The target is the quinol monooxygenase YgiN, from Eubacteriales.

Target sequence: MIIDLIKFTAKTDCIDSAIRAMKTQTAQNRRDEGCLMSHVFQSGRNPAELYMLLGWENREALEKHLAAPHDAEFRADMDDKIAGPPEFFDWTQLV

Starting nanobody (VHH), numbered sequentially along the chain: EVQLVESGGGLVQAGGSLRLSCVASGIDNISDVMAWYRQPPGNERDWVATIAGEVTAYADSVKGRFTVSRDNAKNTLYLQMNSLEPEDTATYYCWDLDRFIWGQGTLVTVSS

Modelled complex:
Amino acid sequence: MIIDLIKFTAKTDCIDSAIRAMKTQTAQNRRDEGCLMSHVFQSGRNPAELYMLLGWENREALEKHLAAPHDAEFRADMDDKIAGPPEFFDWTQLV
Amino acid sequence: EVQLVESGGGLVQAGGSLRLSCVASGIDNISDVMAWYRQPPGNERDWVATIAGEVTAYADSVKGRFTVSRDNAKNTLYLQMNSLEPEDTATYYCWDLDRFIWGQGTLVTVSS
């Protein structure tokens, strides 16, 4: 399983709209072939810090997702809602 | 400082072809996930094509006419546009999806 964690920092005025966009993307991600999990989290310490946790069966499934039209729409929708570039975390599951 | 610079736009007759290039500077390699968007005059930006690794995807309006590709050795993303129509008239932008960086755009005008 390929684990991918992405952090989005929303602009202060865009927190609710960013959350709505991420919720919609999560539902669409779960319909992508090879998607094993897709979840959205909000930081309890900073409400503007939002996280998307993704799990993919293999590299091919991840690449198909990254090229999917709905992912392009999501990224374009998020562009005016985030305060800076997203941060990517490359994780390995240990347990 | 990372910049994306598009080139290859211009005036072309309907049915013609253009090849757009997007060259990155300030980094060694473009991201694995790159895209083309276009903004028709007076309209919002529309997604055109994405390349992620070996996988490509296209908007329905350009399938079969446009091809996205890259040359990692040249740090360059390409868009081959064939069978151009007046509705393809737009400013074309490349986008680095991981860095969230847009190019400055190159204008394509398709005359009937």

Nothing here is measured in a lab: every structure and every effect is a computational prediction.

Candidate 1 makes two conservative swaps in the binder's CDR3, L97I/R99K. The starting design has no reliably modelled position on the target, so neither old residue has known contacts. Predicted affinity is lower, and the start remains the incumbent. The candidate cannot be placed reliably either, leaving no way to tell whether the rebranched chain at 97 or the different cation at 99 is responsible.

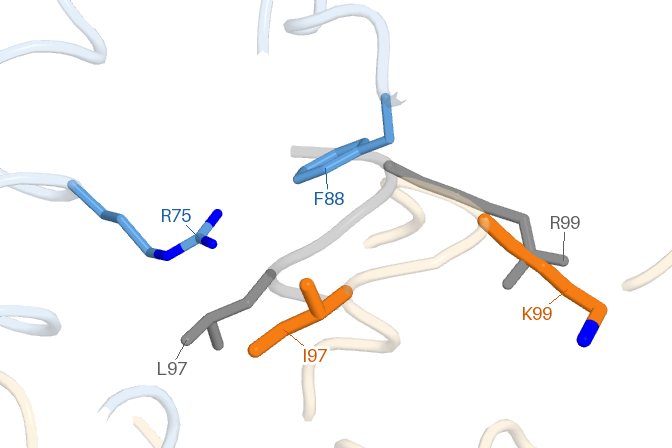
L97I/R99K with target R75 and F88; in the close-ups, old side chains are gray, new ones orange and target residues blue. These views use one predicted model apiece and draw its polar contacts as dashes; the text goes by what most predictions agree on, which may be fewer bonds.

Candidate 2, V33Y/F100E, puts a large aromatic in CDR1 and trades a CDR3 ring for an acid. What V33 and F100 touch in the incumbent is unknown. The pair is predicted to destabilize the complex. Its docking stays uncertain, and the effects of added bulk and added charge cannot be separated.

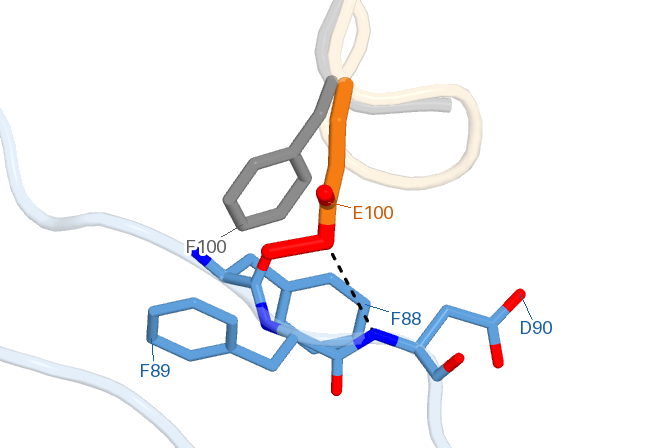
F100E with target F88, F89 and D90, the old binder superposed on the new pose.

Candidate 3 is F100L alone, keeping this still unplaced CDR3 side chain hydrophobic while removing its ring. Computed binding goes down. No trustworthy contacts emerge, but the single swap suggests that position 100 benefits from something leucine lacks, perhaps a broad, flat surface.

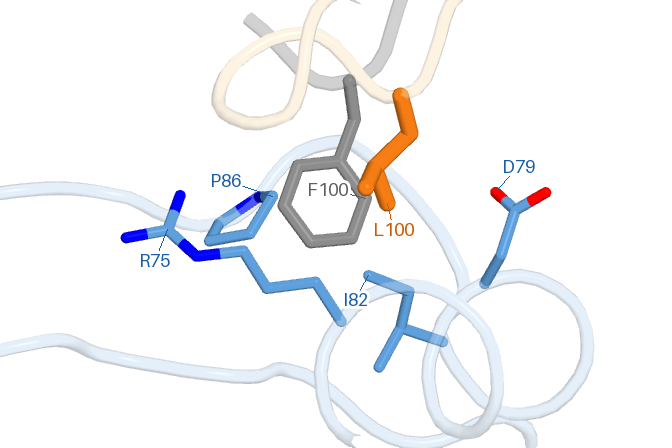
F100L with target R75, D79, I82 and P86.

Candidate 4, V33L/A57Y, enlarges one small side chain in CDR1 and another in CDR2, neither with an established partner. The combination is expected to hurt. Crowding is conceivable, but the model gives no dependable arrangement in which to check it.

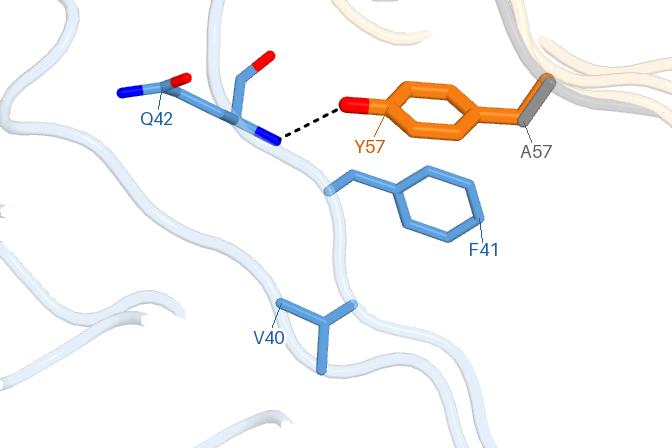
A57Y with target V40, F41 and Q42, the old binder superposed on the new pose.

Candidate 5, L97F/F100I, effectively moves the aromatic ring along CDR3, between two positions whose contacts are undefined. This is expected to reduce affinity, and the binder again finds no settled position. With the overall hydrophobic content nearly unchanged, the result hints that the placement of each shape matters.

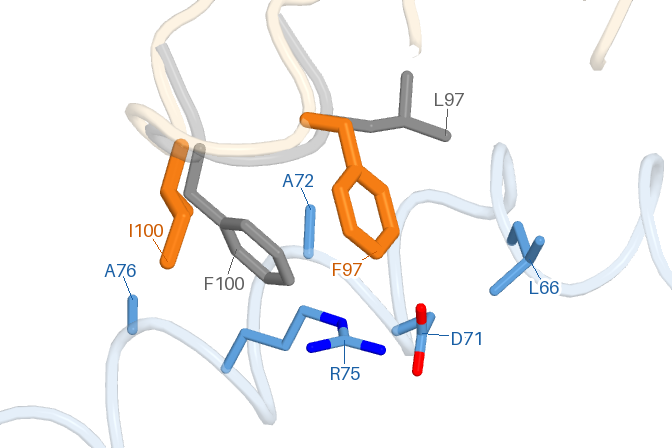
L97F/F100I with target L66, D71, A72, R75 and A76, the old binder superposed on the new pose.

Candidate 6, T50A/F100L, removes a hydroxyl and a methyl from CDR2 along with the CDR3 ring. Neither T50 nor F100 can be assigned a target neighbour. Predicted affinity falls below the incumbent's, and the docking remains unresolved. Since F100L is unfavorable by itself, little can be concluded about T50A.

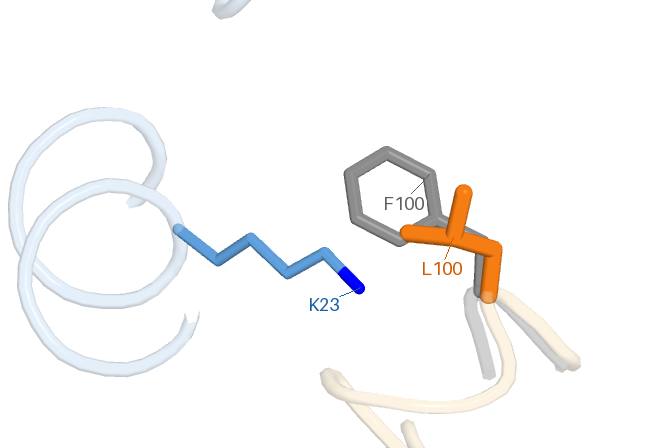
F100L with target K23, the old binder superposed on the new pose.

Candidate 7 is A52T, giving a branched, polar side chain to a CDR2 alanine with no known contacts. The swap is predicted to destabilize the complex. Position 52 may prefer something small or nonpolar, though no reliable structure is available to show why.

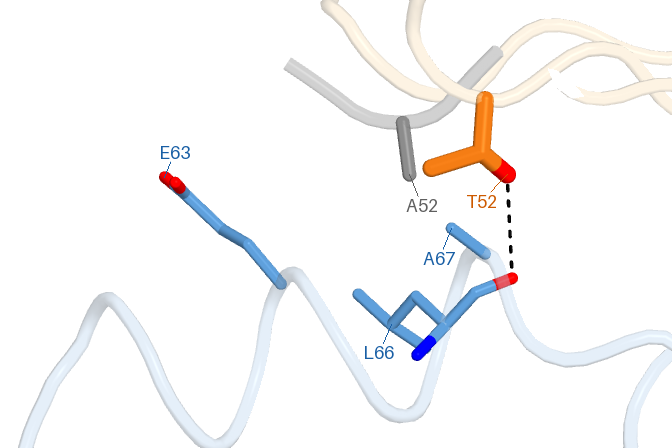
A52T with target E63, L66 and A67.

Candidate 8, V33K, replaces the compact CDR1 valine, whose surroundings are undetermined, with a long cation. Computed binding goes down, so the start is still the incumbent. The lysine cannot be located with confidence; one possibility is that it puts charge where a nonpolar group fits better.

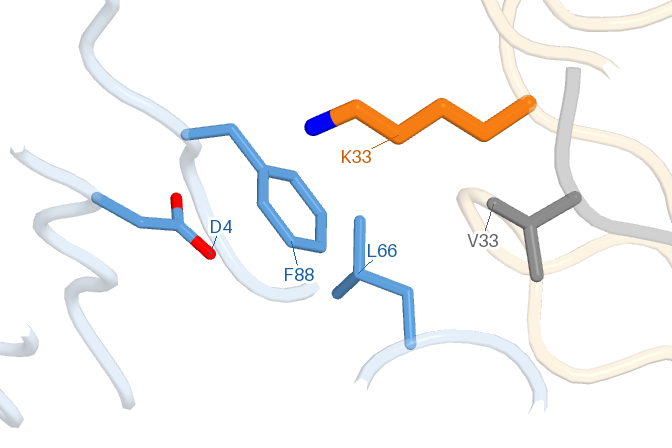
V33K with target D4, L66 and F88.

Candidate 9, E54S/L97A, removes a negative charge from CDR2 and shortens a CDR3 side chain. As elsewhere in the starting design, the old residues have no dependable contacts. The pair is predicted to stabilize the complex, and it becomes the incumbent.

The binder now has a credible position on the target. Its A97 rests against the target's helical R75 and forms a backbone hydrogen bond with it, while S54 only grazes target E63. A glutamate at 54 might have been repelled by E63, and the smaller residue at 97 might let CDR3 settle. The swaps arrive together, so neither can take the credit.

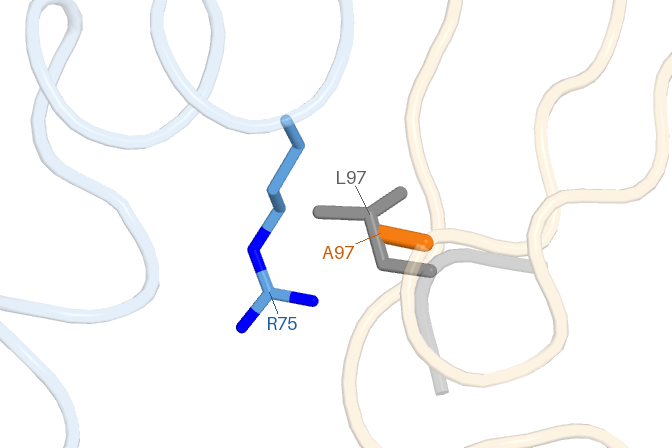
L97A with target R75.

Candidate 10, V33K/A52K, puts lysines into CDR1 and CDR2. In the incumbent, V33 touches target L66, and A52 touches both L66 and A67, a nonpolar patch on a helix. Predicted affinity is far lower, and the defined docking is lost. Long, charged side chains probably cannot fit against this patch without crowding it or giving up contact with water. That agrees with the separate results for V33K and A52T, although the loss here cannot be divided between the lysines.

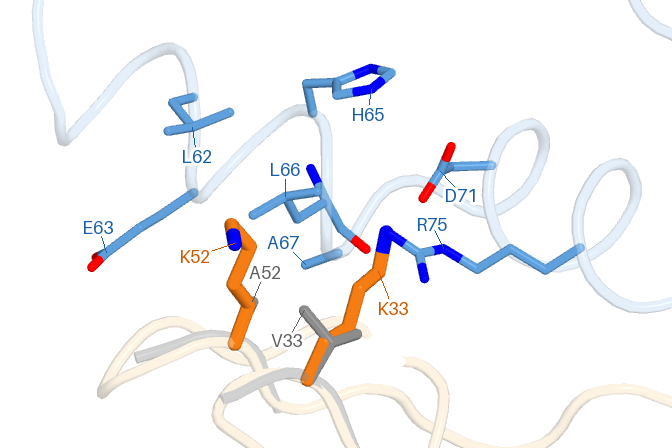
V33K/A52K with target residues including E63, L66, A67 and D71, the variant superposed on the earlier design's pose.

Candidate 11 is D98F/F100W, both in CDR3. The binder's D98 forms a salt bridge with target R75 and touches F88 on a strand. F100 lies against target R75, M78, D79, I82 and P86. The swaps are expected to enhance affinity, and both are carried forward in the new incumbent.

F98 keeps the contact with F88. W100 keeps the old ring's neighbours, extends to target P85 and F88, and hydrogen bonds to D79, a bond that an indole NH can offer and a phenyl ring cannot. The salt bridge disappears, as does the backbone hydrogen bond from binder A97 to R75. Broader nonpolar contact and the new bond plausibly outweigh those losses, but the contribution of each swap is not isolated.

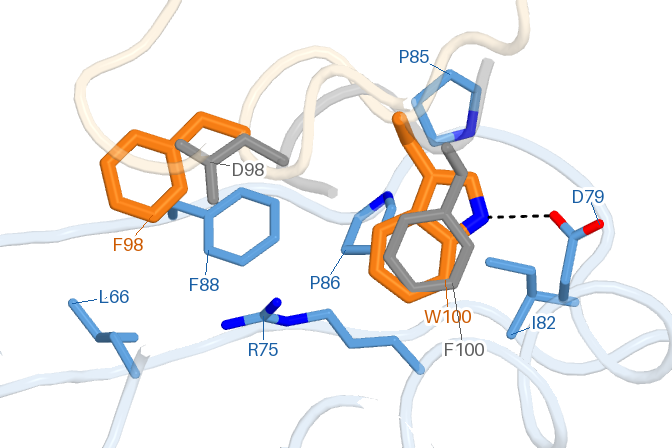
D98F/F100W with target L66, R75, D79, I82, P85, P86 and F88.

Candidate 12 is W100R. The tryptophan spans the target from helical R75 and D79 to loop residues I82, P85 and P86 and on to F88, with its hydrogen bond to D79. Computed binding drops sharply, and the binder can no longer be placed reliably. Arginine could in principle pair with D79, but it would bring a positive charge near R75 and replace a wide ring with a flexible chain. Together with F100L, this suggests that the site favors an aromatic surface.

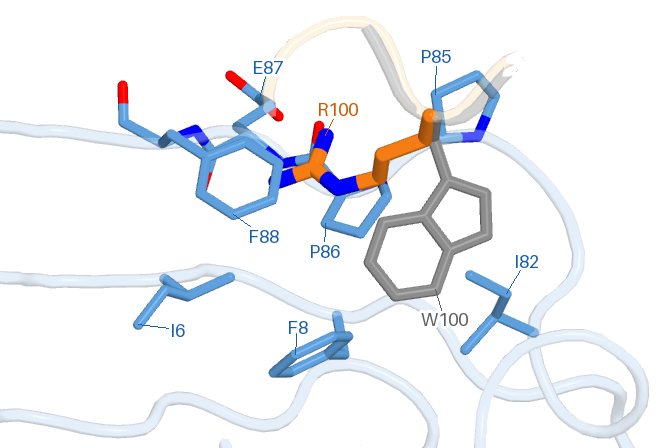
W100R with target residues including I82, P85, P86 and F88, the variant superposed on the earlier design's pose.

Candidate 13, F98M, exchanges the CDR3 ring that touches target F88 for a flexible nonpolar chain. Predicted affinity is essentially unchanged, and the incumbent keeps F98. Methionine also reaches F88, although the binder's W100 loses its own contact with that residue. Position 98 apparently does not need a ring, as another sizeable hydrophobic group serves about as well.

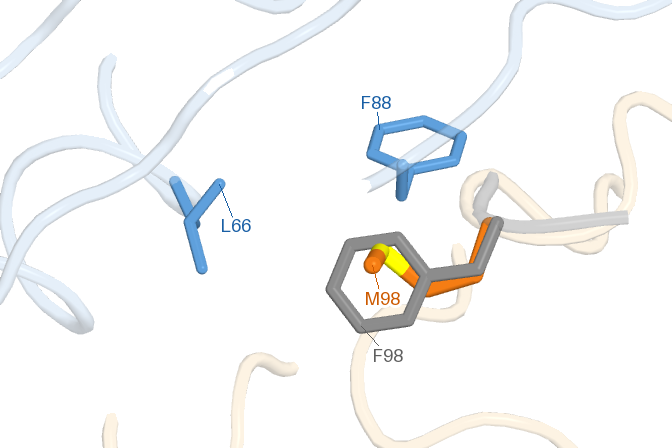
F98M with target L66 and F88.

Candidate 14 is A97I, enlarging the CDR3 alanine that sits against target R75. The swap is predicted to stabilize the complex greatly, and this candidate takes over as the incumbent.

I97 still touches R75, and the added contacts appear elsewhere: binder W95 now meets target R75 and A76, and framework Y37 meets A76. The branched side chain may brace CDR3 against the long nonpolar stem of the arginine and seat its neighbours closer to the helix. Bulk alone is an incomplete explanation, because the starting leucine is the same size. Isoleucine also appears in the unfavorable L97I/R99K, so its benefit may depend on the swaps acquired since, or may have been masked by R99K.

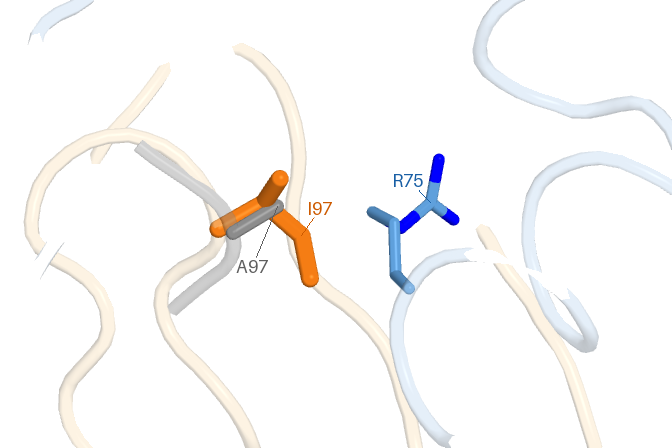
A97I with target R75.

Candidate 15, A57I, enlarges a CDR2 alanine that touches target A67. It is expected to hurt, and the incumbent keeps A57. The isoleucine holds on to A67 and reaches target P69 as well, but binder V55 loses its contact with A67. The extra bulk may lift the neighbouring part of CDR2 off the helix. The result for V33L/A57Y is compatible with a preference for a small residue here, without proving it.

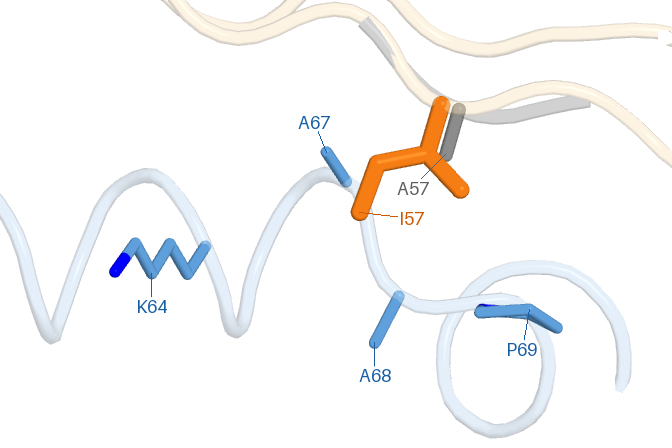
A57I with target K64, A67, A68 and P69.

Candidate 16, S54G, removes the side chain of a CDR2 serine that only brushes target E63. Computed binding stays about level, so S54 is retained. Glycine makes the same marginal contact, which suggests that the serine hydroxyl contributes little. If E54S helps in candidate 9, removal of the glutamate is the likelier reason.

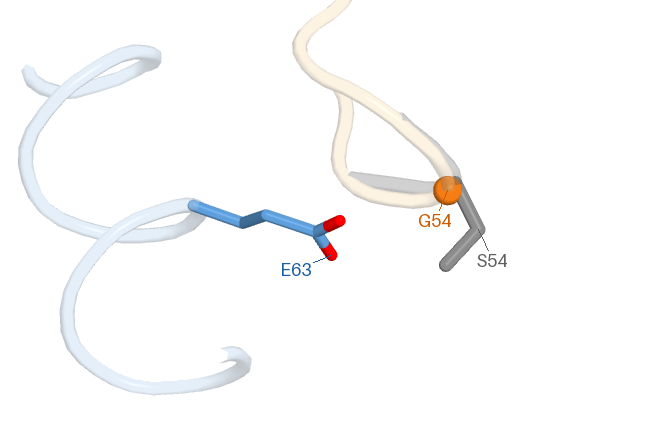
S54G with target E63.

The best design overall is candidate 14, which differs from the start by E54S/L97I/D98F/F100W. Its predicted affinity is far higher than the starting design's, and its interface is modelled with confidence.

Final sequence: EVQLVESGGGLVQAGGSLRLSCVASGIDNISDVMAWYRQPPGNERDWVATIAGSVTAYADSVKGRFTVSRDNAKNTLYLQMNSLEPEDTATYYCWDIFRWIWGQGTLVTVSS

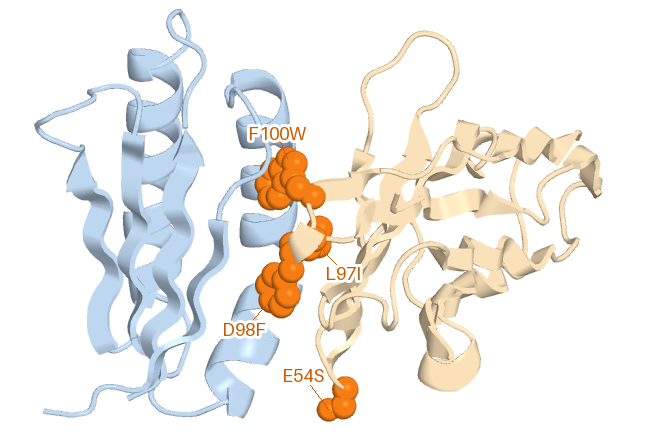
The whole final complex, with the target pale blue, the binder pale orange and the side chains that differ from the start as orange spheres.

The predictions favor a binder that covers the target's helical surface from E63 to D79 and extends a hydrophobic CDR3 over I82, P85, P86 and F88. Binder position 100 does best with a large aromatic, with tryptophan also supplying a hydrogen bond to target D79. Position 97 favors isoleucine over alanine against R75, at least with the rest of this CDR3 in place. Position 98 accepts phenylalanine or methionine against F88. Further binder aromatics complete this face: W95 lies along target R75, A76 and D79, W102 hydrogen bonds to D79, Y37 hydrogen bonds to the backbone of A72, and W47 touches P69 and A72. Those supporting residues are never varied, so their importance is inferred from contacts alone.

Around target L66 and A67, the predictions favor keeping the binder's compact V33, A52 and A57, alongside T50 and V55. A small neutral residue is enough at 54, beside target E63. Binder D32 also lies near E63, a possible repulsion that remains untested. The changes to avoid are lysine at 33, threonine and probably lysine at 52, extra bulk at 57, and loss of the ring at 100, even for a cation that might seem to suit D79.